Substitutions in a nanobody designed against Psychrobacillus ElaA

The starting design, a 126-residue nanobody (VHH), was modelled against the ElaA protein of Psychrobacillus, where its CDR loops covered a site made mostly of loops. All structures and binding effects described here were computed, and none was measured. Residues are numbered sequentially along each chain, not by an antibody scheme.

Target sequence, possibly a single domain of the protein: MVTELLKFQEFSIERLYEVLKLRVDVFVIEQNCAYPELDAFDQYAMHLLFIEQDEVIAYSRIFPPGEMYEECTIGRVIVKEKARGKGLAKQLMQKSIDEAERLWGVDRIKICAQSHLENLYSSLGFECTSDEFLEDGIPHIYMIRKKHSN

Starting design: QVQLQESGGGLVQAGGSLRLSCAASGGTDHLEAMAWFRQAPGKAREFAAGIRISSGRTDYEDSVKGRFTISRDNAKNTMYLQMNSLKPEDTAVYYCAASLRLGGPFAFRERTMDYWGKGTQVTVSS

Structure prediction before any mutation:
Amino acid sequence: MVTELLKFQEFSIERLYEVLKLRVDVFVIEQNCAYPELDAFDQYAMHLLFIEQDEVIAYSRIFPPGEMYEECTIGRVIVKEKARGKGLAKQLMQKSIDEAERLWGVDRIKICAQSHLENLYSSLGFECTSDEFLEDGIPHIYMIRKKHSN
Amino acid sequence: QVQLQESGGGLVQAGGSLRLSCAASGGTDHLEAMAWFRQAPGKAREFAAGIRISSGRTDYEDSVKGRFTISRDNAKNTMYLQMNSLKPEDTAVYYCAASLRLGGPFAFRERTMDYWGKGTQVTVSS
């Protein structure tokens, strides 16, 4: 398995298309949720890819502090169905956290998480900071992770 | 659901001052930014002034810079716009807006704002 961390401008055209198709397939089609998933923020994010046999099998989008929230944020978390059940979601999030710390020295990460994933994110040190709310008809909560030394 | 209510609009002579208020209620704990937009007769709604809630950093449209001051009372969840040295060109409906995200390069754009007030009329007479 190969890990890549890319700026938008570092994508090949083919890899970019693959990632965007994967996001639409999961968040719009699989979740049956019509919304503008391509939101024009991809140009301003870091993109973390797990690649196996030249195929993207896991993906996250990472924003520096001050871009989406005052805190760093991680979103668009995907593990391909064929790769699920192997702990890759936790590995992807841990790598996303590690890269954010390496790149920007962050001590806080804020996420807008689907409510059913609360236990996964709690196991990574995220704590719920909101009541449940609907976003595009899907229940969400905000969670914040503070770096341990704080 | 966040709800925004503007107040403080009215009629004022050129050179005068007004202070607008916007009270935010509902799920306000995760608002990242608030802003004032304005719509002059026959024109598109445009950004005037914005504030990032956590940092307090402010941004202004060039034509109001130095004359308008945006501020926020975090305890009251209320944003203010102090408008000084008013000109007839400042005549517009002023809208309070708020967002759950800072918006990055799209900060303080109409499409980035998640919640809107109903607006308050400001009229500056010559």
């Amino acid at each position: 398995m190969v890990t890549e961390l890319l700026k938008f401008q570092e994508f090949s055209i083919e890899r970019l298309y693959e990632v965007l198709k994967l996001r639409v397939d999961v968040f719009v089609i699989e979740q049956n949720c019509a919304y503008p998933e391509l939101d024009a923020f991809d140009q301003y994010a870091m993109h973390l890819l797990f690649i196996e046999q030249d195929e993207v099998i896991a993906y996250s989008r990472i924003f520096p502090p001050g871009e989406m929230y005052e805190e760093c944020t991680i979103g668009r978390v995907i593990v391909k169905e064929k790769a699920r059940g192997k702990g890759l979601a936790k590995q992807l999030m841990q790598k996303s956290i590690d890269e954010a710390e390496r790149l920007w020295g962050v001590d806080r990460i804020k996420i807008c998480a689907q409510s059913h994933l609360e236990n996964l994110y709690s196991s990574l040190g995220f704590e719920c900071t909101s009541d449940e709310f609907l976003e595009d008809g899907i229940p969400h909560i905000y969670m914040i992770r503070k770096k341990h030394s704080n | 659901q966040v709800q925004l209510q503007e107040s403080g609009g009215g009629l004022v002579q050129a050179g005068g001052s007004l202070r607008l208020s916007c009270a935010a209620s509902g799920g306000t704990d995760h608002l990242e930014a608030m802003a004032w937009f304005r719509q002059a007769p026959g024109k598109a709604r445009e950004f005037a002034a914005g504030i990032r809630i956590s940092s307090g950093r402010t941004d202004y449209e060039d034509s109001v810079k130095g004359r308008f001051t945006i501020s926020r009372d975090n305890a009251k969840n209320t944003m203010y716009l102090q408008m000084n040295s008013l000109k007839p060109e400042d005549t517009a409906v002023y809208y309070c807006a708020a967002s759950l995200r800072l918006g990055g390069p799209f900060a303080f754009r109409e499409r980035t704002m998640d919640y809107w007030g109903k607006g308050t009329q400001v009229t500056v007479s010559s």

CDR3 supplied much of the interface. Its R101 lay against target M68, while L102 nestled among target G66, M68, Y69 and E70. The backbones of L102 and G104 hydrogen-bonded to those of target M68 and E67, respectively. Further along, P105 met target Y44, and F106 rested on a patch formed by target A40, F41 and Y44.

In CDR1, H30 hydrogen-bonded to target K110 and the T129 backbone and leaned on T129 and Y142. Nearby E32 touched target Y69 and formed a salt bridge with K110, although it also sat near the like-charged E71. From CDR2, S54 touched target E70. Each variant was built on, and compared with, the best design up to that point, called the working design.

S54Y, in CDR2, underperformed the starting design in silico by a wide margin. The small serine had fitted against target E70, whereas the tyrosine variant could not be placed on the target with confidence. A bulky, rigid ring may suit this acidic loop poorly, but there were no reliable new contacts against which to test that idea.

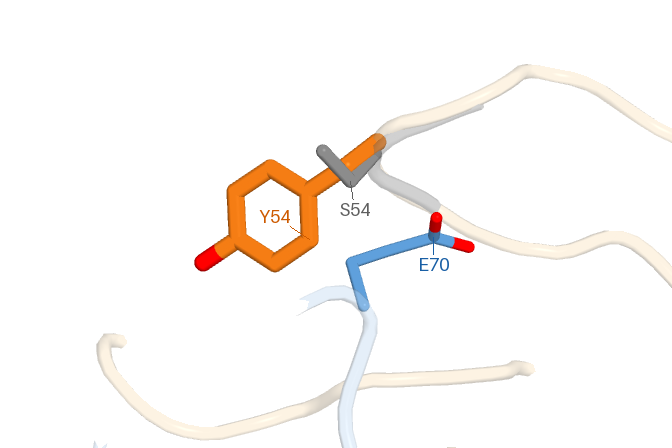
S54Y superposed on the starting pose beside target E70, with the old side chain in gray, the new one in orange and target residues in blue. Only one of the repeated predictions is pictured each time, with dashes for its possible hydrogen bonds; the description keeps to bonds found in a majority of the models.

S54K, at the same position, was predicted to stabilize the complex. Lysine kept the contact with target E70 and added a salt bridge to E71. Two like-charge approaches also appeared, between K54 and target K110 and between binder E32 and target E70, but the new ion pair apparently outweighed them. Unlike tyrosine, lysine offers a slender, flexible chain with a charge that complements this loop. The variant became the working design.

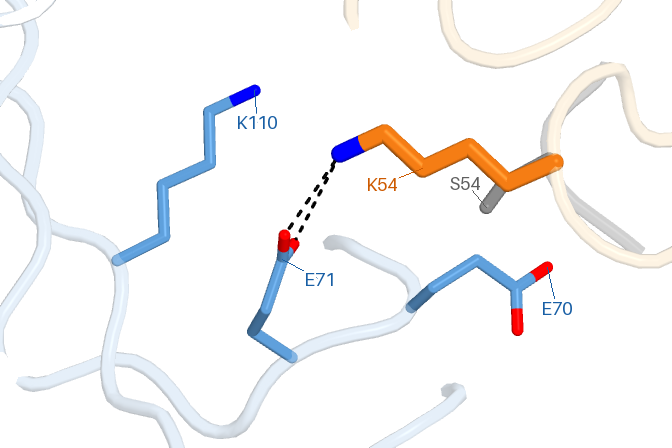
S54K with target E70, E71 and K110.

G104K, in CDR3, was expected to hurt binding severely. Lysine formed a salt bridge with target E67 and lay against F41 and Y44, but the glycine's backbone hydrogen bond to E67 disappeared, and binder F106 lost touch with target A40 and F41. The added side chain probably disturbed the seating of the loop, at a cost that a salt bridge could not repay. Glycine was retained.

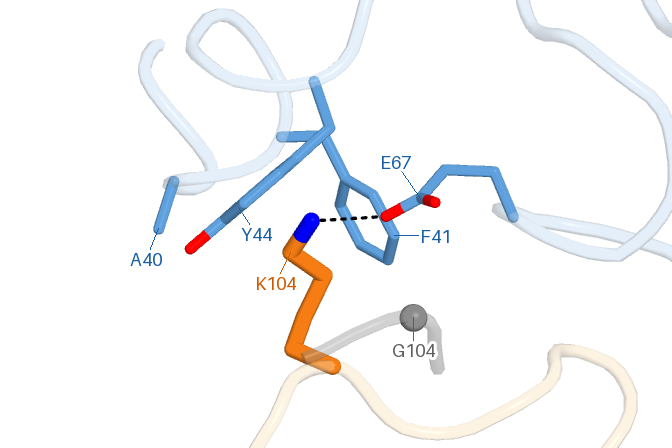
G104K with target A40, F41, Y44 and E67.

R101D was predicted to destabilize the complex greatly and was discarded. In the working design, this CDR3 arginine lay along target M68 and Y69; with aspartate, no dependable binding pose emerged. The substitution shortened the side chain and placed a negative charge near a loop already carrying E67, E70 and E71, and either change could have been responsible.

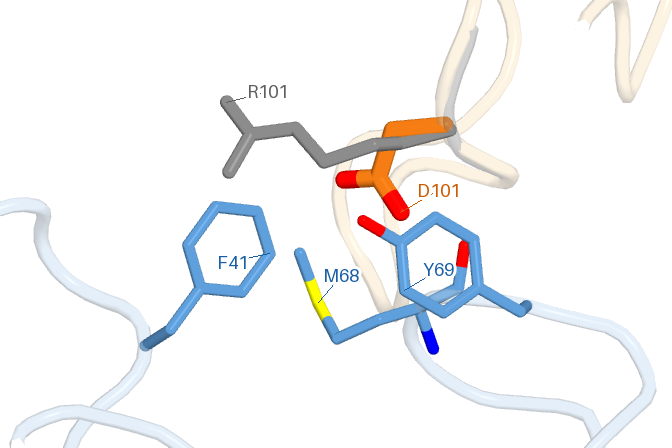
R101D overlaid on the working design's pose, with target F41, M68 and Y69.

With H30T, in CDR1, the design fell far short of the working design in silico. Histidine had hydrogen-bonded to the backbone of target T129 and rested against T129, S130 and Y142, while the threonine variant's placement was uncertain. A short, branched side chain plausibly could not replace a ring that provides both a flat surface and hydrogen bonding. Histidine stayed.

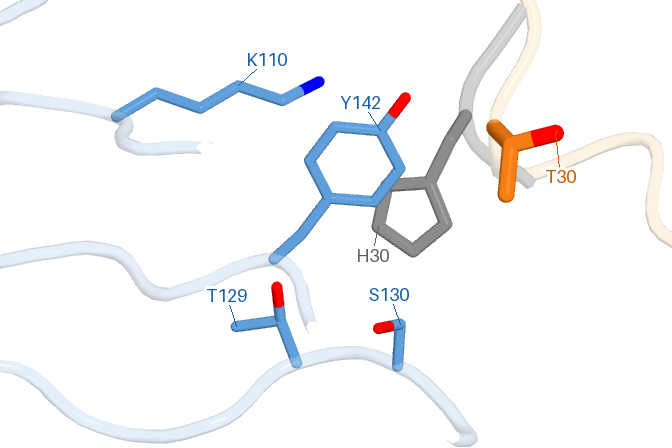
H30T overlaid on the working design's pose, with target K110, T129, S130 and Y142.

T112I, later in CDR3, outperformed the working design in silico. Threonine had made no consistent contact with the target, whereas isoleucine reached target F41. Exchanging a hydroxyl for a larger hydrocarbon group likely extended the nonpolar cover over this aromatic ring. Elsewhere, binder H30 gained a contact with target K110 and a further hydrogen bond to T129, which may also have contributed. I112 was carried forward alongside K54.

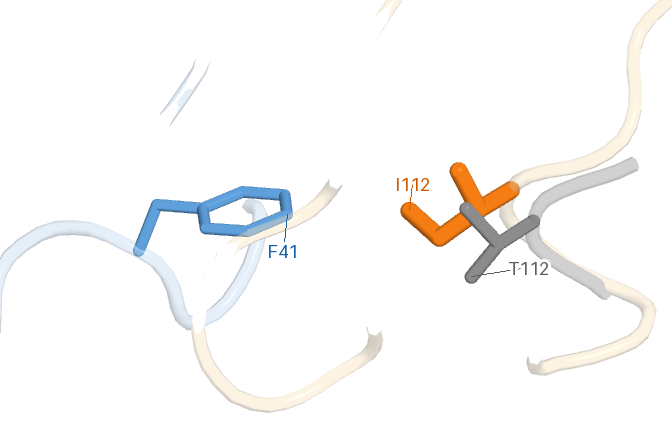
T112I with target F41.

L100R left predicted binding essentially unchanged. This CDR3 leucine had only grazed target Y69 and Y142, and arginine instead formed a salt bridge with target E135. Ion pairs at the edge of an interface often yield little, because both charges are already well solvated, and that may have applied here. The substitution was not adopted.

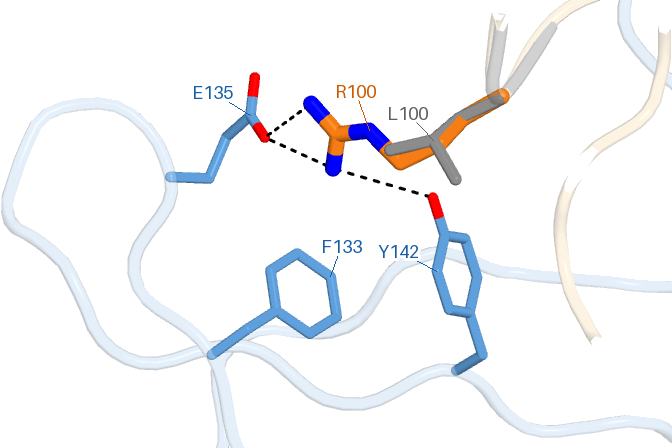
L100R with target F133, E135 and Y142.

L102F was expected to hurt binding substantially. Phenylalanine preserved the backbone hydrogen bond and the packing with target M68, but gave up the leucine's contacts with G66, Y69 and E70. Binder H30 also lost its K110 contact and its additional hydrogen bond to T129. The broad ring seemed to fit the contour of the target loop less well than branched leucine, so hydrophobicity alone was evidently insufficient. Leucine was kept.

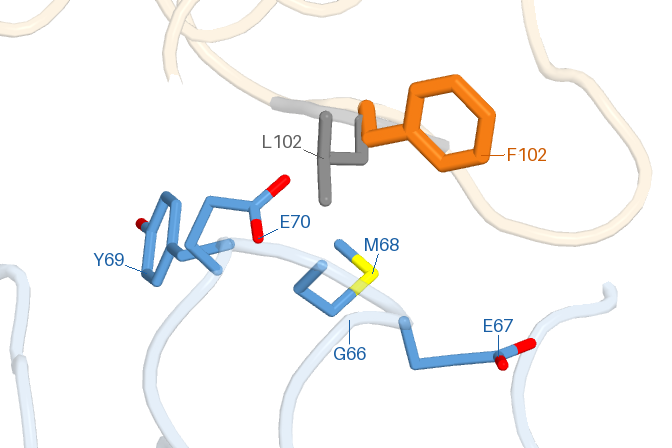
L102F with target G66, E67, M68, Y69 and E70.

H30R and R52L, introduced together, underperformed heavily in silico. In the working design, H30 engaged target K110, T129 and Y142, and R52 of CDR2 formed a salt bridge with target E70. The double variant had no well-defined pose. Arginine at position 30 could have been repelled by target K110, and leucine at position 52 could not form an ion pair, but the two effects could not be separated. Neither substitution was retained.

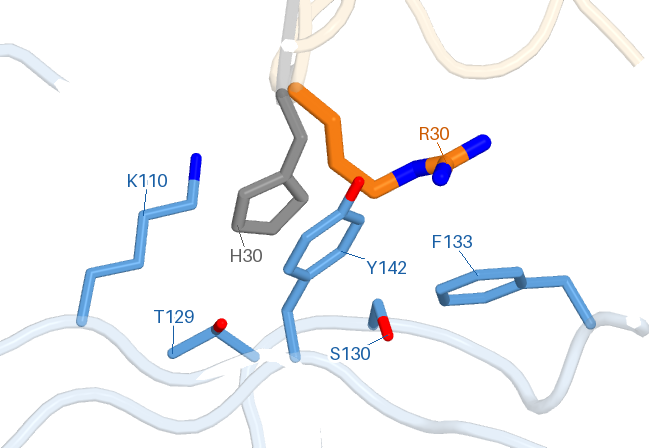
H30R overlaid on the working design's pose, with target K110, T129, S130, F133 and Y142.

R52S alone was predicted to destabilize the complex. The arginine's salt bridge with target E70 vanished, and the short, neutral serine found no lasting contact in its place. This single substitution suggested that a long, positively charged side chain reaching E70 made a contribution of its own. The working design kept R52.

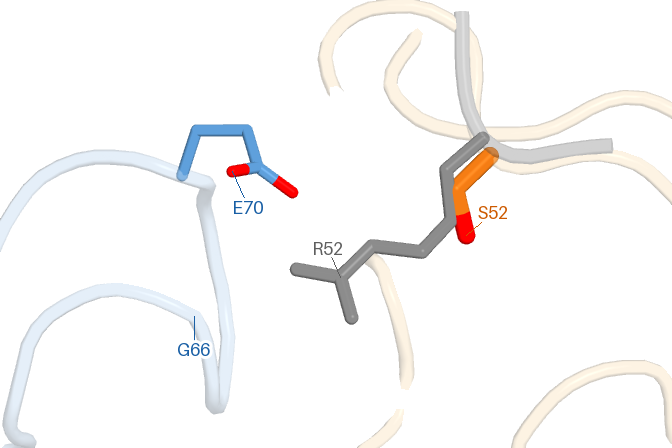
R52S with target G66 and E70.

The CDR3 pair G103Y and F106G was expected to hurt binding badly and was rejected. G103 had shared a backbone hydrogen bond with target E67, which tyrosine exchanged for contact with target F41. Glycine at position 106 abandoned the phenylalanine's hold on target A40 and F41. Binder R101 gained a contact with target Y69, while H30 lost its K110 contact and extra T129 hydrogen bond. Moving the aromatic ring along the loop apparently did not make up for these losses, although neither substitution could be blamed individually.

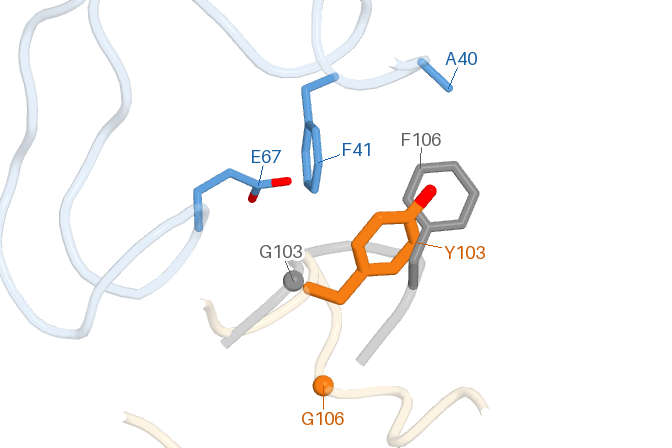
G103Y and F106G with target A40, F41 and E67.

E32R, a charge reversal in CDR1, was predicted to destabilize the complex severely. The glutamate had sat near acidic target E70 and E71, but it had also paired with K110, touched Y69 and hydrogen-bonded to the E70 backbone. The arginine variant could not be positioned reliably. The glutamate's favorable contacts probably mattered more than the nearby repulsion, and arginine would have brought a positive charge toward target K110. E32 remained.

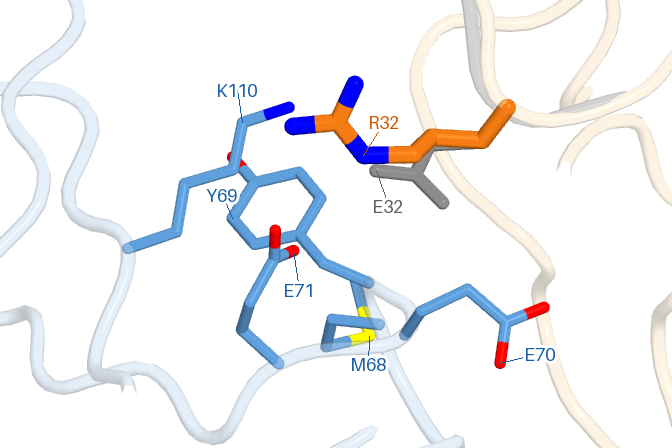
E32R overlaid on the working design's pose, with target M68, Y69, E70, E71 and K110.

S55T and F106Y together outperformed the working design in silico. In CDR2, serine had only brushed target E70, while threonine, with its added methyl group, packed against it. In CDR3, tyrosine kept the phenylalanine's contacts with target A40 and F41, reached Y44 and hydrogen-bonded to the A40 backbone, presumably through its hydroxyl. The gain came even though binder H30 lost its K110 contact and extra T129 hydrogen bond. Both substitutions added to existing contacts, and their individual shares were unknown. Both entered the working design.

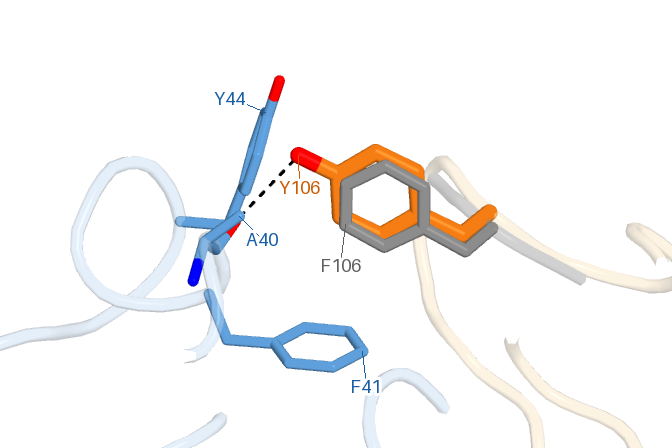
F106Y with target A40, F41 and Y44.

Combining H30N with R52K was expected to hurt binding. Asparagine still touched target Y142, but lacked the histidine's contacts with T129 and S130, including the hydrogen bond to the T129 backbone. Lysine conserved the charge at position 52, yet scarcely reached target E70 and formed no salt bridge. Both replacements were smaller than the originals, suggesting that reach and shape mattered, though either could have caused the decline. The pair was set aside.

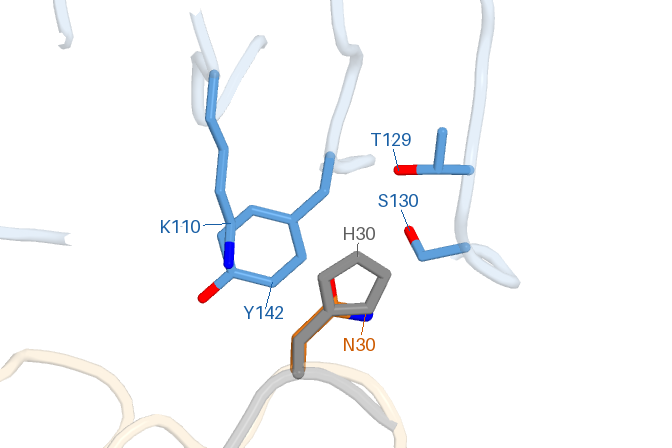
H30N with target K110, T129, S130 and Y142.

L102G underperformed the working design in silico by a large margin and was not kept. Leucine had fitted among target G66, M68, Y69 and E70, and without its side chain no convincing pose was found. Glycine probably left this space empty and may have loosened the backbone that paired with M68. Together with L102F, the result pointed to a need for a close fit at this position.

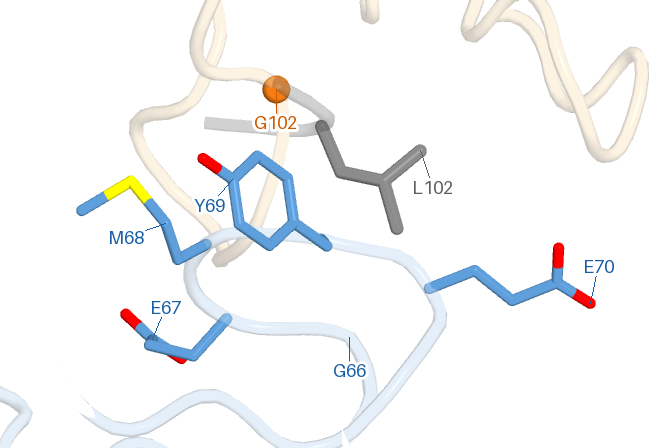
L102G overlaid on the working design's pose, with target G66, E67, M68, Y69 and E70.

The best design overall carried S54K, S55T, F106Y and T112I. It far outperformed the starting design in silico, and its interface was predicted with confidence.

Final design: QVQLQESGGGLVQAGGSLRLSCAASGGTDHLEAMAWFRQAPGKAREFAAGIRIKTGRTDYEDSVKGRFTISRDNAKNTMYLQMNSLKPEDTAVYYCAASLRLGGPYAFRERIMDYWGKGTQVTVSS

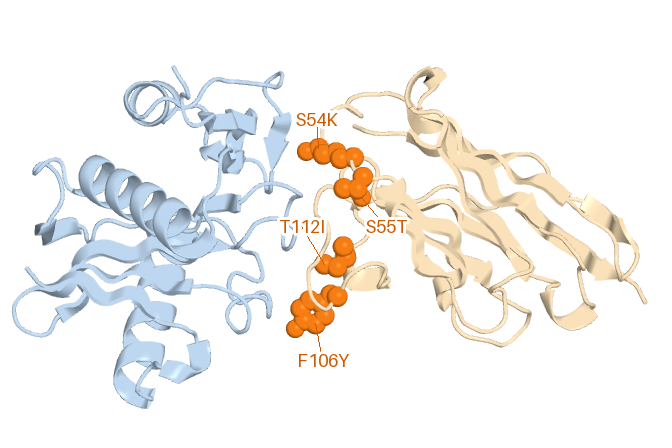
The whole final complex, with the target in pale blue, the binder in pale orange and the side chains that differ from the start as orange spheres.

Overall, the predictions favored a CDR3 fitted closely to the target loop from G66 to E70. This meant a medium-sized, branched leucine at binder position 102, the long R101 against target M68, and glycines at 103 and 104 whose backbones bonded to target E67. Over the target patch of A40, F41 and Y44, they favored an aromatic residue at 106 and a nonpolar one at 112, with Y106 also bonding to the A40 backbone. Binder P105 and R111 contacted target Y44 and the D39 backbone, respectively, but were never varied.

Around the acidic target residues E70 and E71, the predictions favored arginine at binder position 52 and lysine at 54, accompanied by threonine at 55. In CDR1, they favored the acidic E32 opposite target K110 and the H30 ring against target T129 and Y142. They argued against bulky aromatics at 54 or 102, a much smaller side chain at 30, 52 or 102, charge reversal at 32 or 101, and trading the backbone hydrogen bond at 104 for a salt bridge.